Student: The target is a DUF3846 domain-containing protein from Eubacteriales: MEKTIKVLMVEPMKEPYPSEVENTLEGLQSAVGGYIETVYLEDCAVLVCNEEGKLLGLPGNRSLGNDIITGTFFVAGSNDDGDFVSLTEDKIRQYSDRFQKPEAFTQEQVEDASAIFSLNFYE

The starting binder is a nanobody: QLQLVESGGGLVQAGGSMRLSCAASRNIALFDMGWHRQAPGKQRELVAKIGFDITYYADSVKGRFTISRDNTKNTVYLQMNSLKVEDTAVYYCAAESVATGTTYWGQGTQVTVSS

Predicted starting complex, target first:
Amino acid sequence: MEKTIKVLMVEPMKEPYPSEVENTLEGLQSAVGGYIETVYLEDCAVLVCNEEGKLLGLPGNRSLGNDIITGTFFVAGSNDDGDFVSLTEDKIRQYSDRFQKPEAFTQEQVEDASAIFSLNFYE
Amino acid sequence: QLQLVESGGGLVQAGGSMRLSCAASRNIALFDMGWHRQAPGKQRELVAKIGFDITYYADSVKGRFTISRDNTKNTVYLQMNSLKVEDTAVYYCAAESVATGTTYWGQGTQVTVSS
Repeated sequence: MEKTIKVLMVEPMKEPYPSEVENTLEGLQSAVGGYIETVYLEDCAVLVCNEEGKLLGLPGNRSLGNDIITGTFFVAGSNDDGDFVSLTEDKIRQYSDRFQKPEAFTQEQVEDASAIFSLNFYE
Repeated sequence: QLQLVESGGGLVQAGGSMRLSCAASRNIALFDMGWHRQAPGKQRELVAKIGFDITYYADSVKGRFTISRDNTKNTVYLQMNSLKVEDTAVYYCAAESVATGTTYWGQGTQVTVSS
């Protein structure tokens, strides 16, 4: 199991960049500034964001479907063993292109967006 | 592969207490952990779940059962107090990966509460 993982970091109002995050609960939480929530993007790719971002009034960052992700988030890899792993070079490029253009959102737009997240500890 | 092994089950009189343990084969710090139970002829039901900061309990066990975890020992516990005959079931440990959403199950431990 990797001690640090390569991720694509996406901060509000900034272009995405590759970065490294400690592959621990504390490391993942530090990267997003709070408790984590995950959004499963596709085969072996997962988005990690702040679970309470809208509640905390974090700035809108990027749209995802009909929702707006708030605060800093990152994209990581995942495997069949249920672990976070380093994102592949192909997916770094793919998600860099996906999130390349910083977006600006009003607080009203963030509050009006449909939520796509669920609490991870519910079955 | 994540393997889960439950222990601590057995026979107990109504009103008694029992503590179940679930040993994981690897680090569970990035898993949401839970206990489910299945009585004979009934569907498996969620009893308790513990994530990183939040716990949830079925209404039928609130105030009597406590879930806890020790990530340094890769172990999850279910403290069961004030046991009732209707708590009789096979108790299963479950782990849900935060990274993938996949759920892994133990083989269960029998809890029998006699009157």

Where do they meet?

Tutor: The nanobody's three CDR loops cover the target's hydrophobic Leu25, Ile36 and Phe84, a strand bearing Thr38 and Tyr40, an acidic turn from Asp80 to Asp83, and the aromatic pair Phe121 and Tyr122. Numbering is sequential along each chain, with no antibody scheme. The structures and binding effects are computed, not measured, and may be mistaken.

Student: What comes of asparagine in place of the binder's Arg26, with tryptophan in place of Ala99?

Tutor: Arg26 forms a salt bridge with target Asp83 and hydrogen-bonds to the Asp81 backbone, while Ala99 rests against target Asp83 and Phe84. Predicted binding is greatly reduced, and no reliable pose emerges. Losing the charge pair or crowding a small space could be responsible.

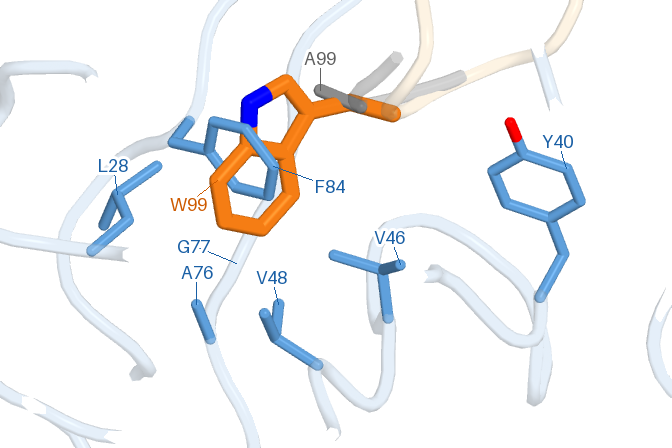
Tryptophan (orange) in place of Ala99 (gray), overlaid on the earlier pose, with target residues including Tyr40, Val46 and Phe84 in blue. The close-ups each come from a single predicted structure, whose polar contacts are dashed; the text follows the consensus of the predictions, so the two can differ.

Student: What about leucine in place of Phe31 and valine in place of Lys49?

Tutor: Phe31 grazes target Gly82; Lys49 lies against target Phe121 and Tyr122, hydrogen-bonding to the former's backbone. This variant is far less likely to bind, by the model, and its placement is uncertain. Valine cannot supply that hydrogen bond, which may contribute.

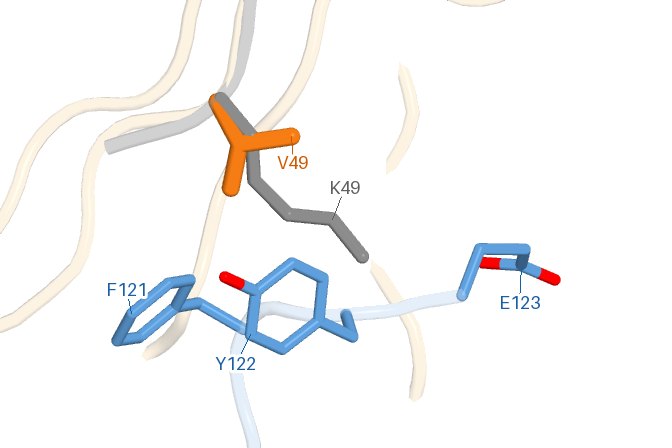
Valine in place of Lys49, overlaid on the earlier pose beside target Phe121, Tyr122 and Glu123.

Student: And lysine in place of Leu30?

Tutor: Leu30, in CDR1, nestles among target Leu25, Leu28 and Phe84. The edit is predicted to impair binding severely. No dependable pose remains, probably because this greasy patch cannot accommodate a charge.

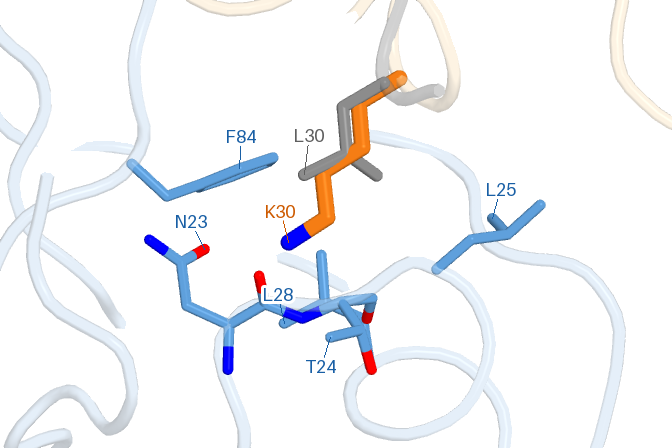
Lysine in place of Leu30, overlaid on the earlier pose near target Leu25, Leu28 and Phe84.

Student: How about tyrosine in place of Asp53 and valine in place of Ala99?

Tutor: Asp53 touches target Tyr35, close to the similarly charged Glu51; Ala99 meets target Asp83 and Phe84. The variant is predicted to bind much more weakly, with no clear pose. Both larger replacements for Ala99 fare badly, suggesting limited room, though neither comes alone.

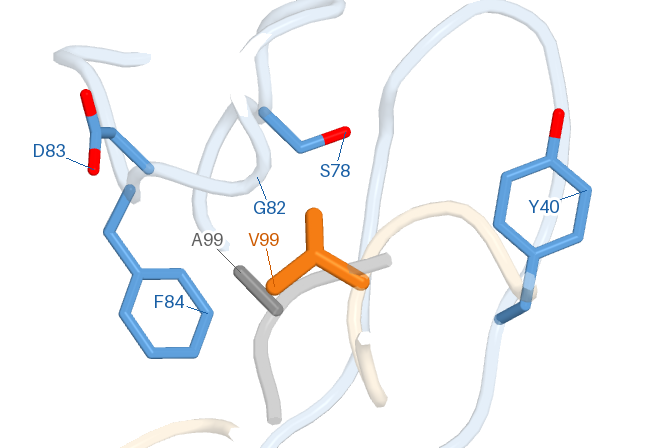
Valine in place of Ala99, with target Tyr40, Asp83 and Phe84.

Student: What does tyrosine in place of Asp32 do?

Tutor: Asp32, in CDR1, sits against target Phe121. Predicted binding is improved, making this the running best. Tyrosine keeps that contact, and binder Ile54 takes over from Lys49 in touching target Tyr122. An aromatic ring probably suits the nonpolar phenylalanine better than a carboxylate does.

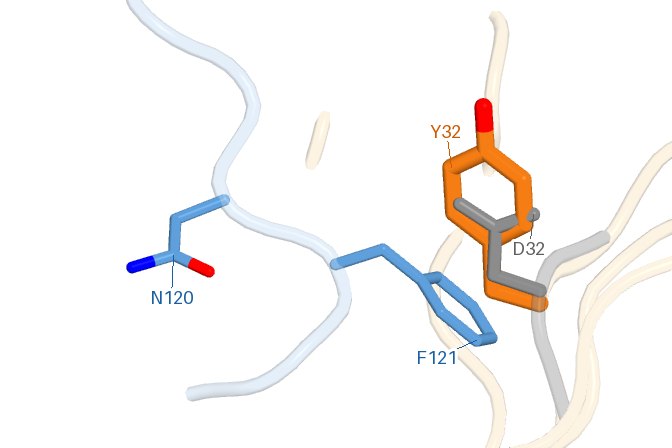
Tyrosine in place of Asp32, beside target Asn120 and Phe121.

Student: From there, what about isoleucine in place of Lys49 and methionine in place of Gly101?

Tutor: Lys49 touches target Phe121, and the Gly101 backbone hydrogen-bonds to target Tyr40. The pair is predicted to impair binding. The pose shifts, with isoleucine against target Phe121 and Tyr122, and methionine against Thr38 and Tyr40. Binder positions 98 and 101 lose their backbone bonds to Tyr40, which may outweigh the added packing.

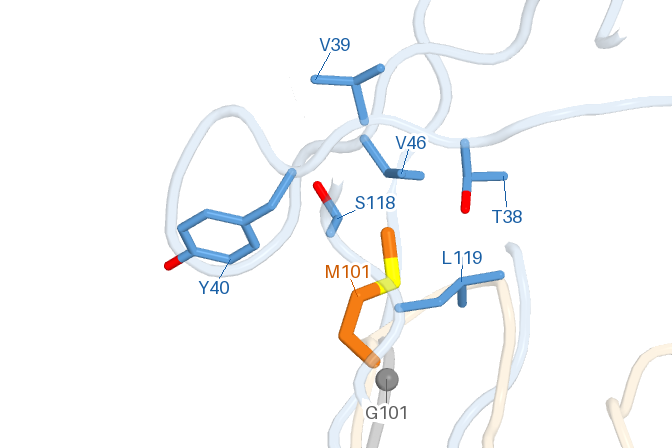
Methionine in place of Gly101, near target Thr38, Tyr40 and Leu119.

Student: And leucine in place of Tyr32, with lysine in place of Asp53?

Tutor: The old residues touch target Phe121 and Tyr35, respectively. Predicted binding is essentially unchanged, so the running best stands. Both contacts persist, and lysine adds a salt bridge to target Glu52. Leucine may be an adequate hydrophobic substitute and the bridge worth little, or their effects may cancel.

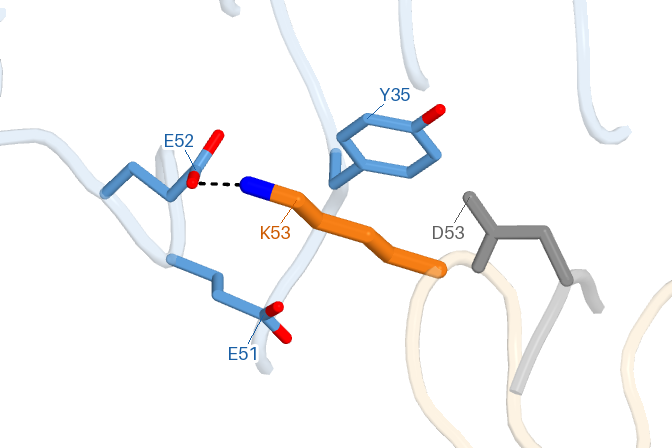
Lysine in place of Asp53, with target Tyr35, Glu51 and Glu52.

Student: In CDR3, what about asparagine in place of Glu96 and alanine in place of Val98?

Tutor: Glu96 has no consistent partner; Val98 touches target Phe84 and bonds through its backbone to Tyr40. This variant is predicted to bind more tightly, and both edits carry forward. Asn96 reaches target Phe121, while Ala98 keeps valine's contacts and adds a backbone bond to target Thr38. A smaller side chain may let the loop settle against the strand, though removing a charge could also help.

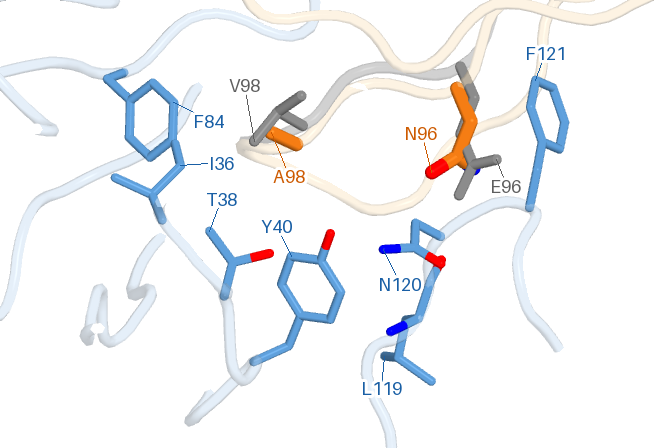
Alanine in place of Val98 and asparagine in place of Glu96, with target Thr38, Tyr40, Phe84 and Phe121.

Student: What follows from lysine in place of Asp53 and leucine in place of Ala98?

Tutor: Asp53 lies on target Tyr35; Ala98 engages target Thr38, Tyr40 and Phe84. By the model, this design is less likely to bind. Those contacts survive, leucine reaches target Ile36, and lysine pairs with Glu52, so the contacts don't explain the decline. Leucine's bulk may strain the fit.

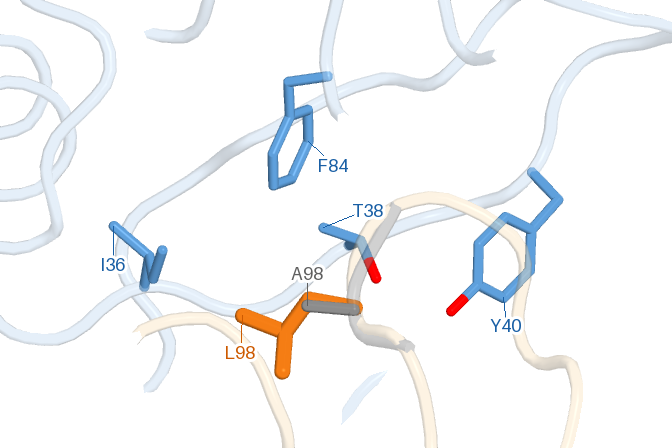
Leucine in place of Ala98, among target Ile36, Thr38, Tyr40 and Phe84.

Student: How do leucine in place of Tyr32 and lysine in place of Asp53 fare on this running best?

Tutor: Tyr32 still meets target Phe121, and Asp53 target Tyr35. Predicted binding stays about the same, and neither edit is kept. The bridge to target Glu52 appears again, and binder Leu46 touches target Tyr122. Extra contacts evidently need not bring a net gain.

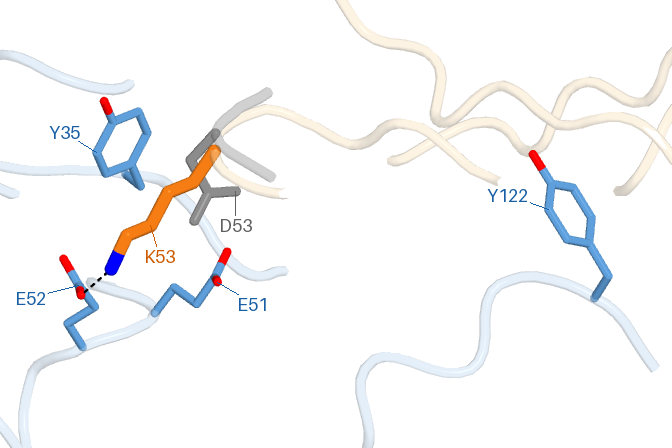
Lysine in place of Asp53, shown with target Tyr35, Glu51, Glu52 and Tyr122.

Student: What about serine in place of Tyr32 and phenylalanine in place of Asn96?

Tutor: Both old residues lean on target Phe121. Predicted binding is sharply reduced. Both replacements still touch it, and serine also reaches target Tyr122, but binder Ser97 loses a backbone bond to target Tyr40. Serine may offer too little nonpolar surface, or phenylalanine may displace CDR3.

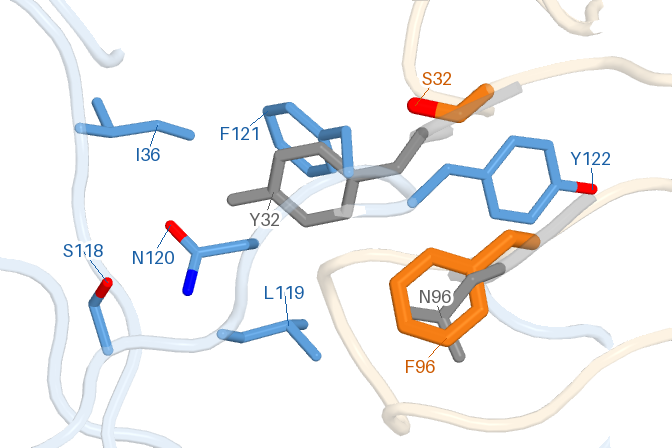
Phenylalanine in place of Asn96 and serine in place of Tyr32, near target Phe121 and Tyr122.

Student: And tyrosine in place of Phe31, with glycine in place of Ile54?

Tutor: Phe31 only brushes target Gly82, and Ile54 now has no stable contact. Together the edits are predicted to improve binding, giving a new running best. Tyr31 skims target Asp81 and Gly82, while Gly54 finds no regular partner. The contacts leave this gain unexplained.

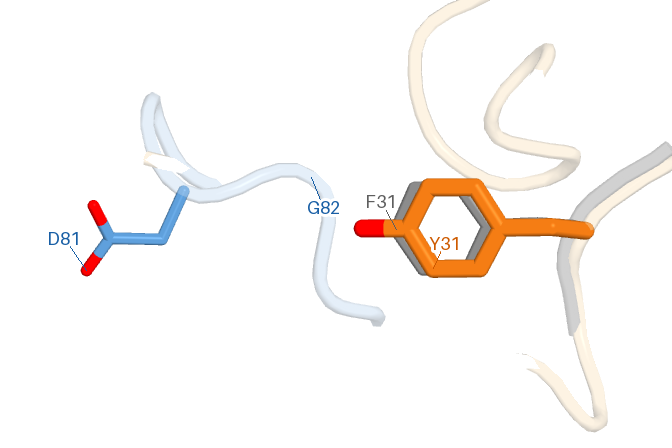
Tyrosine in place of Phe31, beside target Asp81 and Gly82.

Student: What happens with tyrosine in place of Phe52 and histidine in place of Asn96?

Tutor: Phe52, in CDR2, presses against target Leu25 and Ile36; Asn96 now only lightly touches target Tyr40 and Phe121. The design is predicted to bind far more weakly. Tyrosine keeps the ring's partners, and histidine meets target Leu119. A hydroxyl may be costly in that hydrophobic patch, or histidine may disturb CDR3.

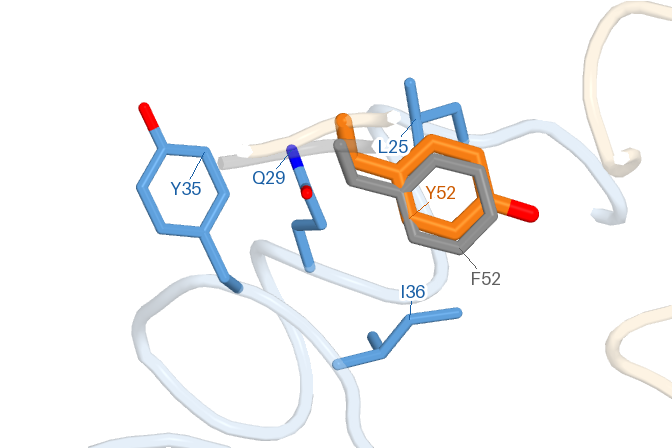
Tyrosine in place of Phe52, among target Leu25, Gln29, Tyr35 and Ile36.

Student: How about alanine in place of Gly101?

Tutor: Glycine's backbone bonds to target Tyr40. The edit makes the nanobody much less likely to bind, by the model. Alanine just grazes target Leu119, and binder positions 97, 98 and 101 all lose their backbone bonds to Tyr40. The loop probably needs glycine's small size or unusual backbone angles.

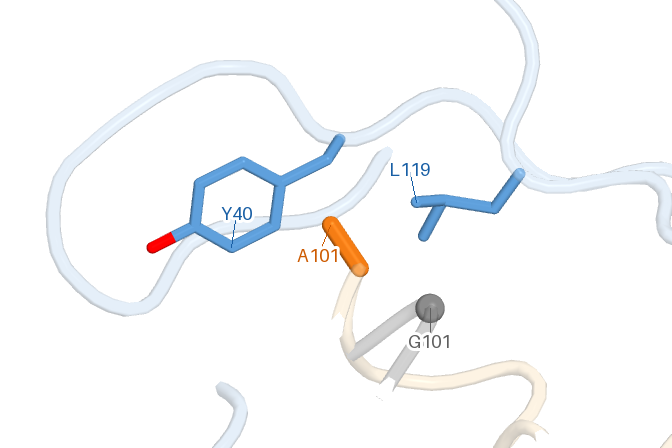
Alanine in place of Gly101, with target Tyr40 and Leu119.

Student: And threonine in place of Ser97?

Tutor: Ser97 hydrogen-bonds to the backbone of target Gly82 and, through its own backbone, to Tyr40. Predicted binding is reduced by a wide margin. Threonine holds Gly82 but loses Tyr40, and binder Thr100 slips off Gly82. The extra methyl group likely nudges the loop out of position.

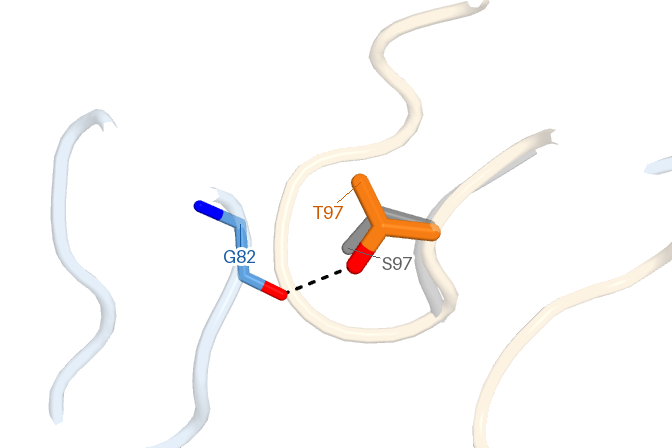
Threonine in place of Ser97, next to target Gly82.

Student: What does tryptophan in place of Gly101 do?

Tutor: Again the starting contact is the backbone bond to target Tyr40. This edit is predicted to impair binding greatly. Tryptophan hydrogen-bonds to target Thr38 and lies against Tyr40, but the same backbone bonds vanish as with alanine. Side-chain contacts seem a poor substitute for them.

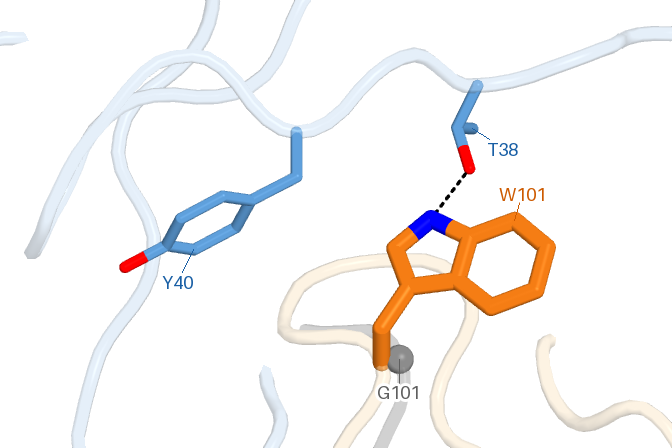
Tryptophan in place of Gly101, beside target Thr38 and Tyr40.

Student: What about aspartate in place of Tyr32 and valine in place of Ala98?

Tutor: Tyr32 touches target Phe121, and Ala98 target Thr38, Tyr40 and Phe84. With these starting residues restored, the nanobody is predicted to bind much more weakly. Valine keeps alanine's contacts, but aspartate leaves Phe121 and scarcely reaches target Tyr122, while binder Ser97 loses its Tyr40 bond. Lost aromatic packing and a crowded loop could both contribute.

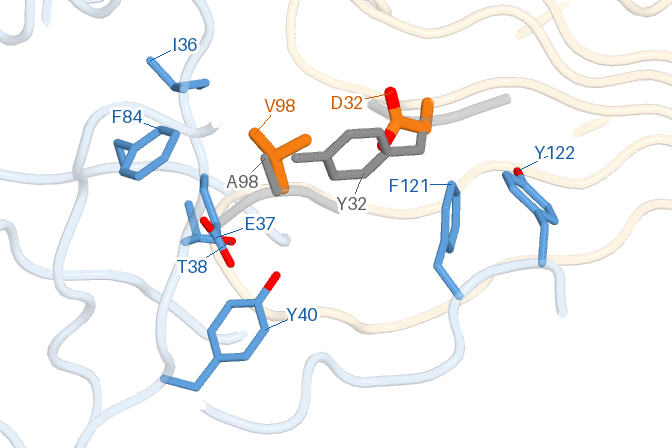
Valine in place of Ala98 and aspartate in place of Tyr32, with target Thr38, Tyr40, Phe84, Phe121 and Tyr122.

Student: Which design is best overall?

Tutor: The one carrying Tyr31, Tyr32, Gly54, Asn96 and Ala98, which has a confidently modelled interface and is predicted to bind far more tightly than the start: QLQLVESGGGLVQAGGSMRLSCAASRNIALYYMGWHRQAPGKQRELVAKIGFDGTYYADSVKGRFTISRDNTKNTVYLQMNSLKVEDTAVYYCAANSAATGTTYWGQGTQVTVSS

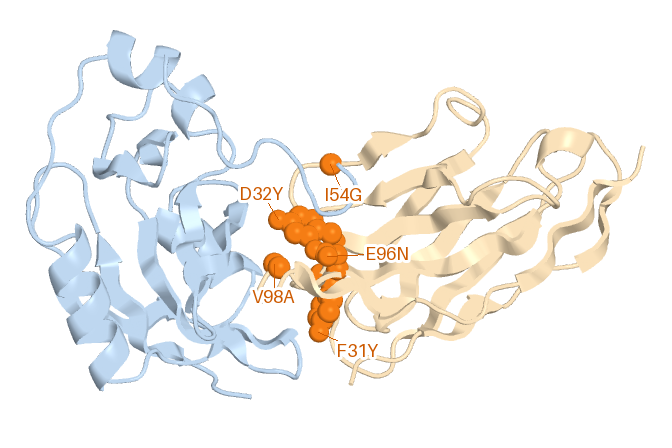
The final complex, with the target pale blue, the binder pale orange and side chains that differ from the start as orange spheres.

Student: So what does this target want from a binder?

Tutor: The predictions favor a compact CDR3 whose backbone can hydrogen-bond to target Thr38 and Tyr40. Single edits support keeping binder Ser97 and Gly101. Paired edits suggest alanine at 98 and 99, against target Phe84, and asparagine at 96.

They also favor hydrophobic partners for the target's nonpolar patches: binder Leu30 against Leu25 and Phe84, probably binder Phe52 against Leu25 and Ile36, and tyrosine, or perhaps leucine, at binder position 32 against Phe121. Binder Arg26 seems worth keeping for target Asp83, although no trial isolates it.

They disfavor lysine at 30, aspartate at 32 and extra bulk in CDR3, even where that bulk adds contacts.